# Designing a nanobody against regulatory protein RecX

The target, RecX: MTRRTDWAEYACPDPPEERGGRGVTGSAGGEDGDAYGGDGPYGDGLAGGSRRRAGGARGAGGARGRRRRGREEPSGEDGGTSASSRAEQGEPPGDPVERARAICLRLLTGTPRTRKQLADALRKREIPDEAAEEVLSRFEEVGLINDSAFADAWVESRHHGRGLARRALAQELRTKGVDSALIDEAVGQLDSEQEEATARELVDRKLRSTRGLDRDKRLRRLAGMLARKGYPEGMALRVVRQALEAEGEDTEFMAGEGY

The starting nanobody, numbered sequentially rather than by an antibody scheme: DVQLVESGGGLVNPGGSLRLSCAASGRTFAVANMGWFRQAPGKEREFVVAIGFFGGTLDAVSLEGRFTISRDNAKNTVYLQINSLRPEDTAVYYCASAFFGLGSELRSGSSFNYWGQGTLVTVSS

In silico complex, binder last:
């Protein structure tokens, strides 16, 4: 059990909420919308952010800010992987491999990370490159680091959850340090038909909210939304024009009946 | 595309044991958080147990440790071992998966985006 950071507070079952196998309720905001931001650069992601125990002590050392945190580096939490005494009390640094291991395990509690994200966190904490490489390579061997699975899950989560197209997904994965071959493989699972279907759903959801605008403004707003999500301009314009035309045909039909 | 298929349900005697399996399709299992829920006739679906992609587990306290989850990443499969079965454990058991989200929402099921069809466990009285 990974304690106090992510799982330790589950003491009572909650009634399950109804969900389809697709997880259709974005209202399930229950799921941490942080899925994107949670992997944010707060590489501190250090669950430590909300820690209280000895872990909290790590954060507390940010004395005067300017001091570089003094020594409140995540030295302390006994994660149950190394002899705990050293990890909790800010004792002198022990074996750098053990330190690196503890840091990575703490960062992986709660969410998967890319190899680069972990490497950057270790370097920021001044772990020697040899120790970092040893730990990162071992974690890949045992599957705690899996950039391919990370990329695939990222594409699945962000395309269906936020409607991002392949270009935007690739850019986000690149920023996370996923290798270009793995990025290509992951985004390649989406084809233009899937992207177009998602683009239509996004436009349909926003269509009514733009009815106060003239057609040119509606076109620009809706196409701009798709552009920010990474859709090719030609597809975006086609999808928006088709949605506006279909709305106009429905309105014309209803008006004819209304009289 | 993620699909989950449960198996292993059936009729068992009180006090017995049963092991359910959930096979996951696709290439994302290694980073998926997996969970088991159940729904008894006429009741709301409730949380049973979950396992994170890193191996940590969380279970419903009211089930008194009789339910144990494990995972086999090589087979893309998660298991639920149910011991000391009681008639009130009769339910449809569902496998669920989620990515990138953790915290209290795993108990409620709201963070789980993919669900299996369920497998029926009947404990005779």
């Amino acid at each position: 059990m990974t304690r106090r950071t992510d799982w330790a507070e589950y003491a009572c079952p909650d009634p399950p909420e109804e969900r389809g196998g697709r997880g259709v309720t974005g209202s399930a905001g229950g799921e941490d919308g942080d899925a994107y931001g949670g992997d944010g650069p707060y590489g501190d992601g250090l669950a430590g952010g909300s820690r209280r125990r000895a872990g909290g002590a790590r954060g507390a050392g940010g004395a005067r800010g300017r001091r570089r945190r003094g020594r409140e580096e995540p030295s302390g939490e006994d994660g149950g992987t190394s002899a705990s005494s050293r990890a909790e009390q800010g004792e002198p640094p022990g074996d750098p491999v053990e330190r690196a291991r503890a840091i990575c395990l703490r960062l992986l509690t709660g969410t998967p990370r890319t190899r680069k994200q972990l490497a950057d966190a270790l370097r920021k904490r001044e772990i020697p490159d040899e120790a970092a490489e040893e730990v990162l390579s071992r974690f890949e061997e045992v599957g705690l680091i899996n950039d391919s699975a990370f990329a695939d899950a990222w594409v699945e989560s962000r395309h269906h959850g936020r409607g991002l197209a392949r270009r935007a997904l690739a850019q986000e994965l690149r920023t996370k340090g996923v290798d270009s071959a793995l990025i290509d493989e992951a985004v390649g699972q989406l084809d233009s038909e899937q992207e177009e279907a998602t683009a239509r759903e996004l436009v349909d959801r926003k269509l009514r909210s733009t009815r106060g605008l003239d057609r040119d403004k509606r076109l620009r707003r809706l196409a701009g939304m798709l552009a920010r999500k990474g859709y090719p301009e030609g597809m975006a314009l086609r999808v928006v024009r088709q949605a506006l035309e279909a709305e106009g045909e429905d309105t014309e039909f209803m008006a004819g009946e209304g009289y | 595309d993620v699909q989950l298929v449960e198996s292993g349900g059936g009729l068992v005697n009180p006090g017995g044991s049963l092991r359910l399996s959930c096979a996951a399709s696709g290439r994302t299992f290694a980073v998926a958080n997996m969970g088991w829920f159940r729904q008894a006739p006429g009741k709301e679906r409730e949380f049973v147990v979950a396992i994170g992609f890193f191996g940590g587990t969380l279970d419903a306290v009211s089930l008194e440790g009789r339910f144990t989850i494990s995972r086999d990443n090589a087979k893309n499969t998660v298991y639920l071992q149910i011991n000391s079965l009681r008639p009130e454990d009769t339910a449809v058991y569902y496998c669920a998966s989620a990515f990138f989200g953790l915290g209290s929402e795993l108990r409620s099921g709201s963070s789980f985006n993919y669900w299996g069809q369920g497998t029926l466990v009947t404990v005779s009285s």

All structures and effects on binding described here are computed predictions, not measurements.

## CDR1 and CDR2 at the target surface

The first trial changes the binder's Thr28 to Asn and Gly56 to Phe. Thr28, in CDR1, rests against the target's Asp152 and Ala153, while Gly56, in CDR2, has no stable partner. Basically, the pair pushes predicted binding downward. The binder shifts: Phe56 reaches the target's Thr109 and Gly110, and Phe54 gains Leu108 and Leu144, but Asn28 and Arg27 both stop packing against Asp152. The gains in CDR2 may not repay the losses in CDR1.

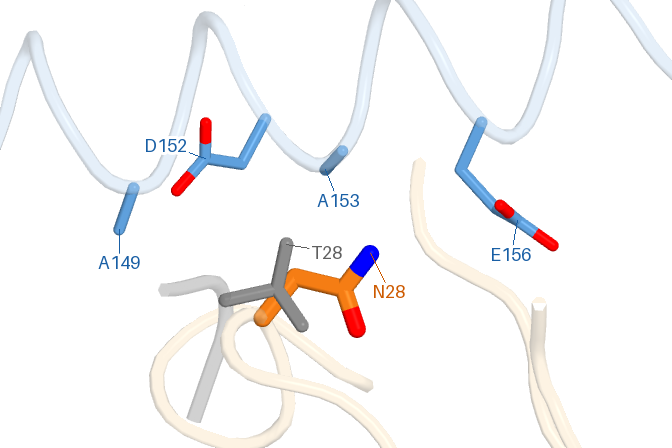
Thr28 to Asn near the target's Asp152 and Ala153, with the old side chain gray, the new one orange and target residues blue. The close-ups each come from a single predicted structure, whose polar contacts are dashed; the text goes by what most predictions agree on, which may be fewer bonds.

## The hydrophobic patch around the target's Pro112

Next come Gly52 to Ser and Phe100 to Glu. Gly52 only grazes the target's Trp7, whereas Phe100, in CDR3, lies against Pro112, Phe150, Ala153, Trp154 and Ser157. In our computational screen, the pair is predicted to weaken binding greatly. No reliable binding pose emerges. A likely reason is the cost of stripping water from a charged group on a largely nonpolar patch.

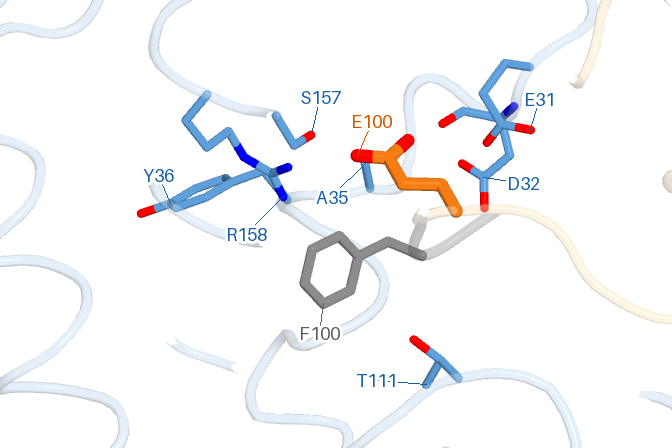
Phe100 to Glu, overlaid on the earlier pose, near the target's Thr111, Ser157 and Arg158.

The third trial combines Phe53 to Arg with Phe100 to Asn. Phe53, in CDR2, touches the target's Leu108, Thr111 and Pro112, so both rings meet that proline. As a variant of the best design so far, this is predicted to be a much weaker binder. Its placement is uncertain, plausibly because two polar side chains cannot replace the rings' hydrophobic packing.

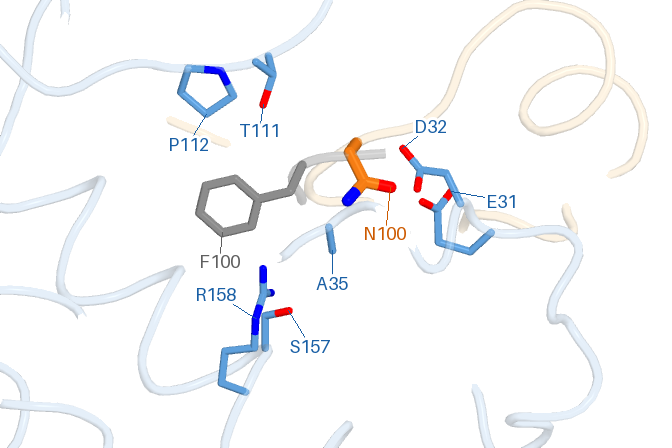
Phe100 to Asn, overlaid on the earlier pose, near the target's Pro112, Ser157 and Arg158.

Leu58 to Met is then paired with Phe100 to Leu. Leu58 touches the target's Trp7, and Phe100 covers the patch around Phe150. The pair appears strongly detrimental to predicted binding. Met58 keeps Trp7 and Leu100 keeps most of the ring's partners, but Ser157 is lost, the pose shifts, and the binder's Arg27 stops packing against Glu185. Hydrophobicity alone may be insufficient at position 100, since leucine lacks the ring's reach and flat face.

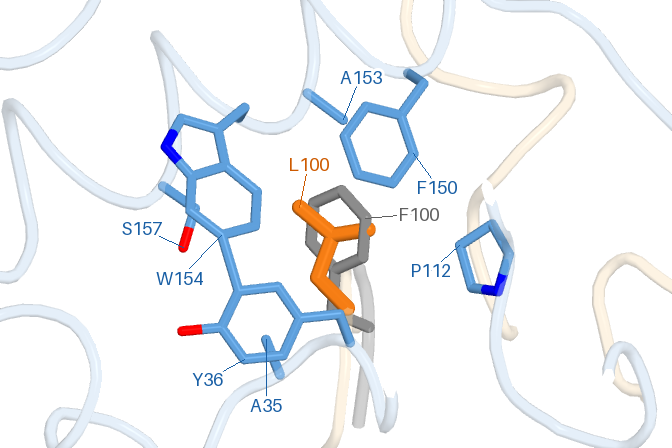
Phe100 to Leu among the target's Pro112, Phe150, Trp154 and Ser157.

## The acidic pair and the neighboring nonpolar contacts

The fifth trial changes Arg27 to Tyr and Phe53 to His. Arg27, in CDR1, forms salt bridges with the target's Asp152 and Glu185 and touches Gln189, while Phe53 sits against Leu108, Thr111 and Pro112. Predicted binding after these changes is far weaker, with no dependable pose. Tyrosine cannot form salt bridges, and histidine is smaller and more polar than phenylalanine, so either could be responsible.

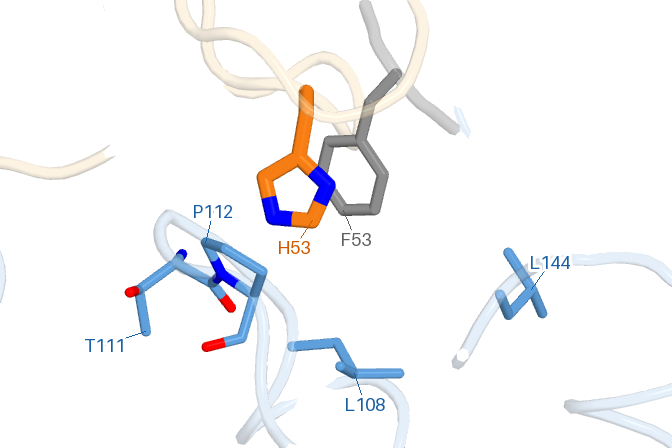
Phe53 to His beside the target's Leu108, Thr111 and Pro112.

Val31 to Phe comes with Ser104 to Val. Val31, in CDR1, nestles against the target's Pro112, Ala149 and Phe150, and Ser104, in CDR3, has no lasting contact. The pair sharply weakens predicted binding to the target. The model finds no convincing pose, perhaps because a ring overfills a space suited to valine.

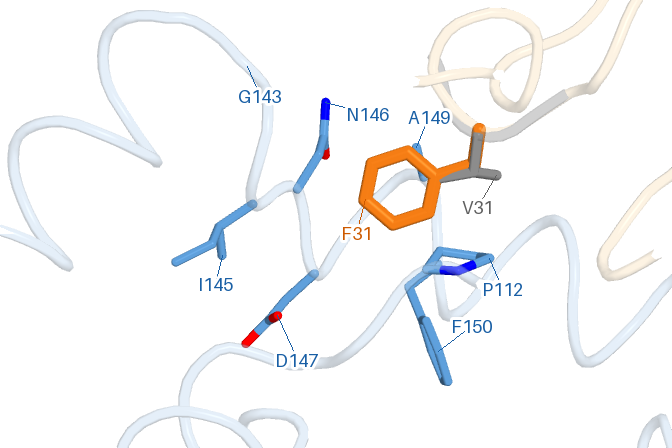
Val31 to Phe, overlaid on the earlier pose, near the target's Pro112, Ala149 and Phe150.

The next changes are Arg27 to His and Glu105 to His. Arg27 bridges the target's Asp152 and Glu185, while Glu105, in CDR3, has no regular partner. Basically, they push predicted binding far downward, leaving the pose unresolved. Histidine is shorter than arginine and mostly uncharged at neutral pH, so it probably cannot hold both acids.

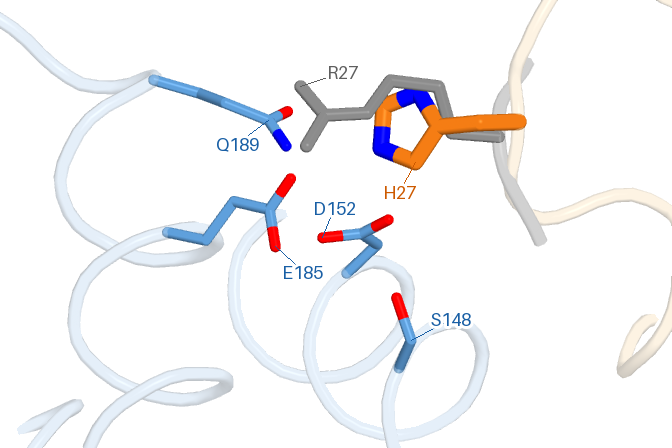
Arg27 to His near the target's Asp152, Glu185 and Gln189.

## CDR2 and CDR3 along the target's helices

The eighth trial joins Phe100 to Ile with Asn113 to His. Phe100 lies against the target's Phe150, Trp154 and their neighbors, whereas Asn113, in CDR3, makes no consistent contact. In our computational screen, this is predicted to weaken binding severely. No trustworthy pose results. Isoleucine is nonpolar, but its short, branched shape may cover the patch poorly.

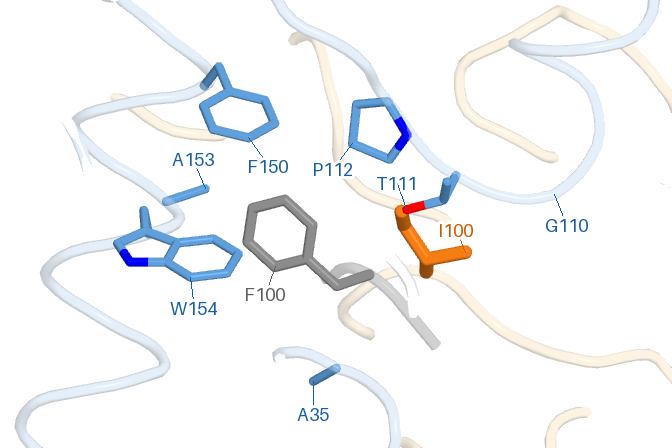
Phe100 to Ile, overlaid on the earlier pose, near the target's Pro112, Phe150 and Trp154.

Leu58 to Phe and Phe100 to Asp follow, replacing one residue on the target's Trp7 and another on the Phe150 patch. This variant is expected to be a far weaker binder than the best design so far. It cannot be placed reliably. Aspartate, like glutamate, probably fares badly because it brings charge to a nonpolar surface.

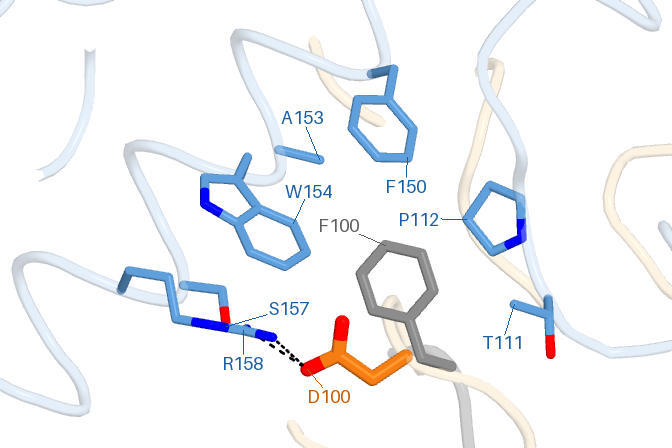
Phe100 to Asp among the target's Pro112, Phe150, Trp154 and Arg158.

The tenth trial changes Phe54 to Leu and Gly103 to Leu. Phe54, in CDR2, leans on the target's Trp7, and Gly103, in CDR3, has no stable contact. The pair appears roughly inconsequential for predicted binding, and the starting design stays. In a shifted pose, Leu54 meets the target's Leu108, Leu103 brushes Gly110, and Arg27 loses its packing against Glu185. Gains and losses may cancel, and position 54 seems able to manage without a ring.

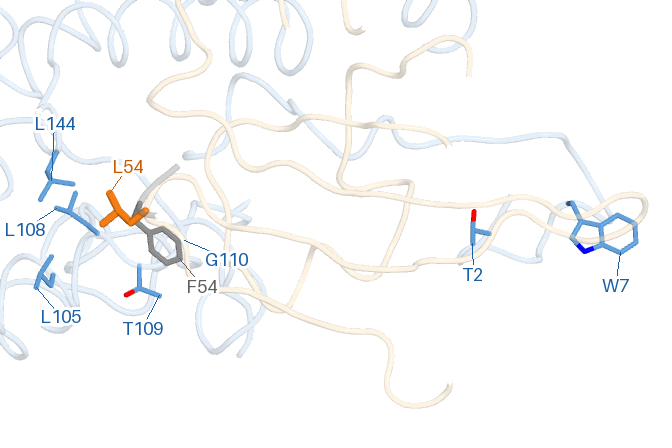
Phe54 to Leu with the target's Trp7, Leu105, Leu108 and Leu144.

Phe53 to Ile is tried with Gly101 to Lys. Phe53 covers the target's Leu108, Thr111 and Pro112, while Gly101, in CDR3, has no steady partner. Modelled binding after these changes is much weaker, and no clear pose forms. Isoleucine may offer too little surface, or a long, charged lysine may disturb the adjacent Phe100.

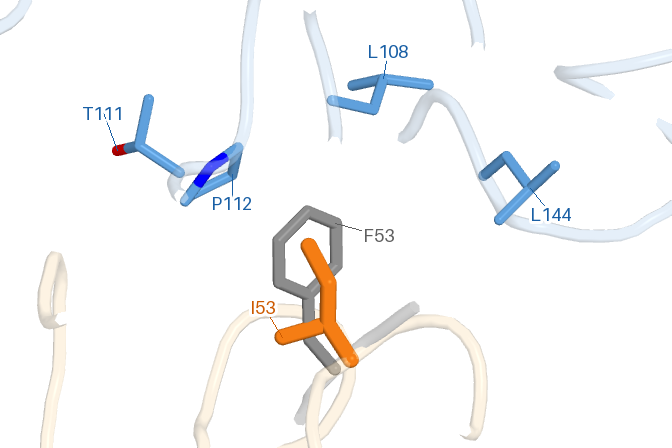
Phe53 to Ile, overlaid on the earlier pose, near the target's Leu108, Thr111 and Pro112.

Val31 to Gly and Phe100 to Met alter two residues that share the target's Pro112 and Phe150. Together they greatly weaken predicted binding. The complex has no dependable arrangement. Glycine removes a side chain and methionine replaces a rigid ring with a flexible chain, probably loosening the same patch from two sides.

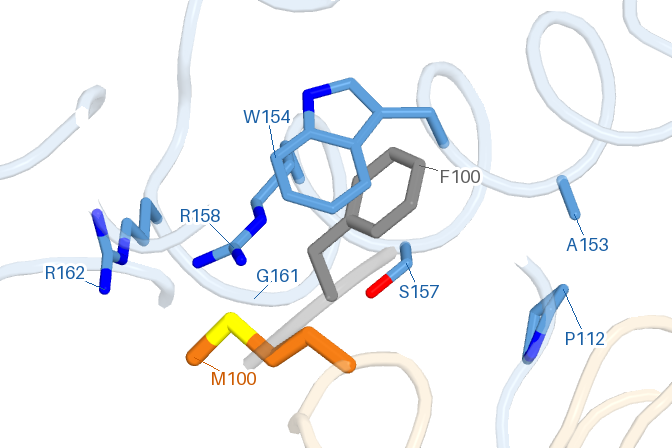
Phe100 to Met near the target's Pro112, Trp154 and Ser157.

Phe100 to Leu returns, now with Arg107 to Val. Phe100 spans the target's patch from Pro112 to Ser157, while Arg107, in CDR3, has no persistent contact. Basically, the pair pushes predicted binding steeply downward, this time without a credible pose. Two poor results with different companions point toward Leu100, although neither isolates it.

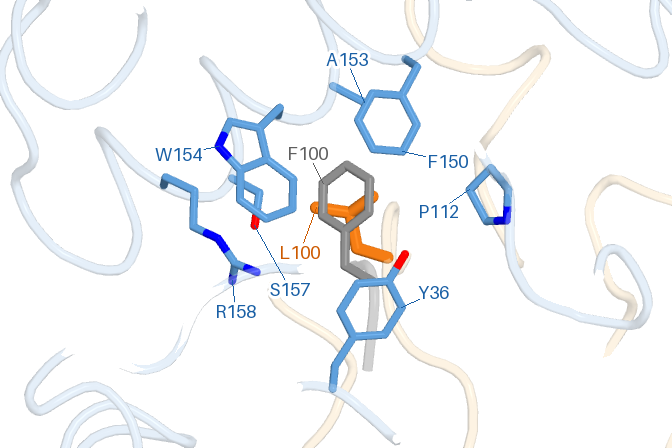
Phe100 to Leu near the target's Pro112, Phe150, Trp154 and Ser157.

## Contact residues and the surrounding CDR3 loop

Arg27 to His is now combined with Gly103 to Asn. Arg27 pairs with the target's Asp152 and Glu185, and Gly103 has no fixed partner. In our computational screen, the pair is predicted to weaken binding substantially. The pose is again uncertain. Every replacement of Arg27 has given up its full positive charge, making the lost salt bridges a plausible common cause.

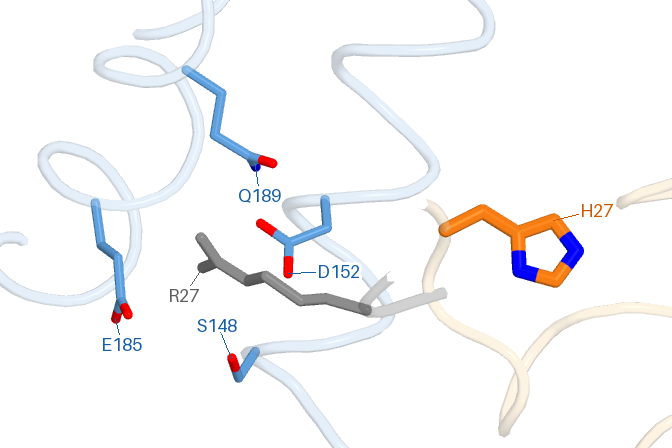
Arg27 to His, overlaid on the earlier pose, near the target's Asp152, Glu185 and Gln189.

The fifteenth trial changes Phe53 to Trp and Leu102 to Pro. Phe53 touches the target's Leu108, Thr111 and Pro112, and Leu102, in CDR3, touches Gly110. This variant is predicted to be a stronger binder, and both changes enter the best design so far. In a different pose, Trp53 keeps those partners and adds a hydrogen bond to the backbone of Leu108, while Pro102 makes no steady contact. Tryptophan offers a broad aromatic face and an NH donor, which may explain the gain, but proline could also help by stiffening CDR3.

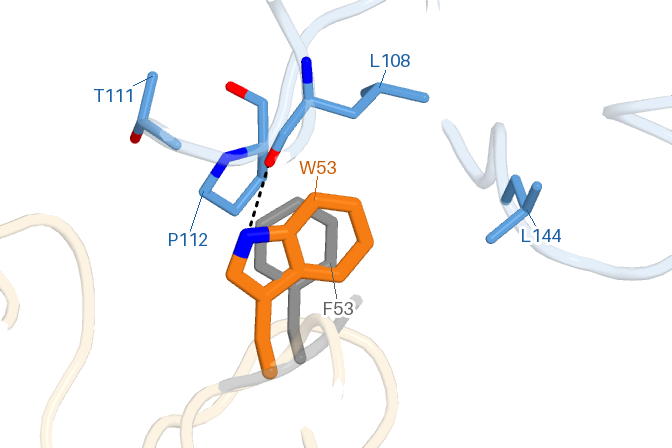
Phe53 to Trp beside the target's Leu108, Thr111 and Pro112.

On this new background, Val31 to Asp accompanies Arg107 to Glu. Val31 sits against the target's Pro112, Ala149 and Phe150, while Arg107 has no regular partner. The pair appears highly detrimental to predicted binding and is dropped. No reliable pose is found. Aspartate probably suits this nonpolar pocket poorly, and both changes add negative charge to a binder facing several acidic residues.

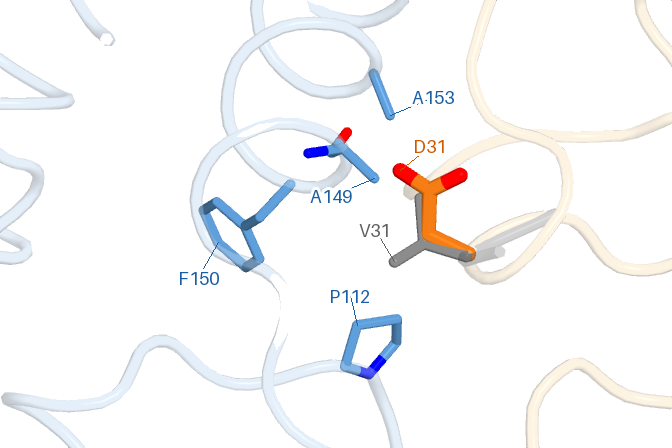
Val31 to Asp, overlaid on the earlier pose, near the target's Pro112, Ala149 and Phe150.

Gly101 to Ala and Ser111 to Thr each add a methyl group to a CDR3 residue with no stable target contact. Predicted binding after these changes is stronger, and both are kept. The pose changes, with Ala101 just grazing the target's Tyr36 and the binder's Thr111 still making no steady contact. These contacts do not explain the gain, though a more constrained loop might.

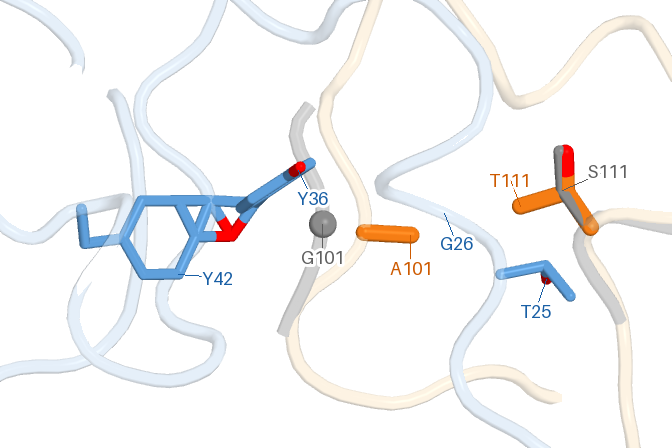
Gly101 to Ala and Ser111 to Thr, with the old binder overlaid on the new pose, and the target's Thr25, Gly26, Tyr36 and Tyr42.

## What RecX wants from a binder

The best design overall carries Phe53 to Trp, Gly101 to Ala, Leu102 to Pro and Ser111 to Thr: DVQLVESGGGLVNPGGSLRLSCAASGRTFAVANMGWFRQAPGKEREFVVAIGWFGGTLDAVSLEGRFTISRDNAKNTVYLQINSLRPEDTAVYYCASAFFAPGSELRSGSTFNYWGQGTLVTVSS

It is predicted to bind far better than the starting nanobody, although its modelled interface is only moderately certain.

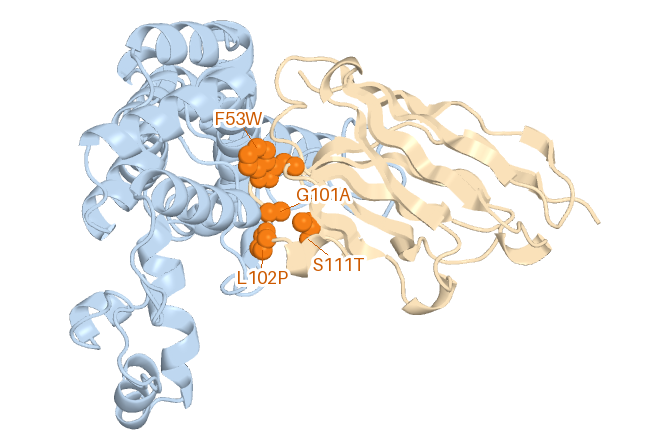
The final complex, with the target pale blue, the binder pale orange and the changed side chains as orange spheres.

The predictions favor hydrophobic packing around the target's Pro112. Binder position 100 seems to need a ring that reaches across Phe150, Ala153, Trp154 and Ser157. Position 53 favors a large aromatic residue, with tryptophan also bonding to the backbone of Leu108. Position 31 suits a compact nonpolar side chain such as valine. Position 54 appears more tolerant, and its phenylalanine finally rests on the target's Leu105, Leu108, Thr109 and Leu144.

Beside this patch, the predictions favor arginine at binder position 27, bridging the target's Asp152 and Glu185. The binder's Thr28 and Phe99 pack against Ala153, and its Tyr114 hydrogen-bonds to Glu156. The binder's Asp1 also lies near Glu156, a possible repulsion that remains untested.

The predictions argue against losing the charge at 27, placing charged, small polar or aliphatic residues at 53 or 100, and making 31 bulky, acidic or glycine. Because every trial makes two changes, these preferences are inferred from recurring patterns rather than established for any single residue.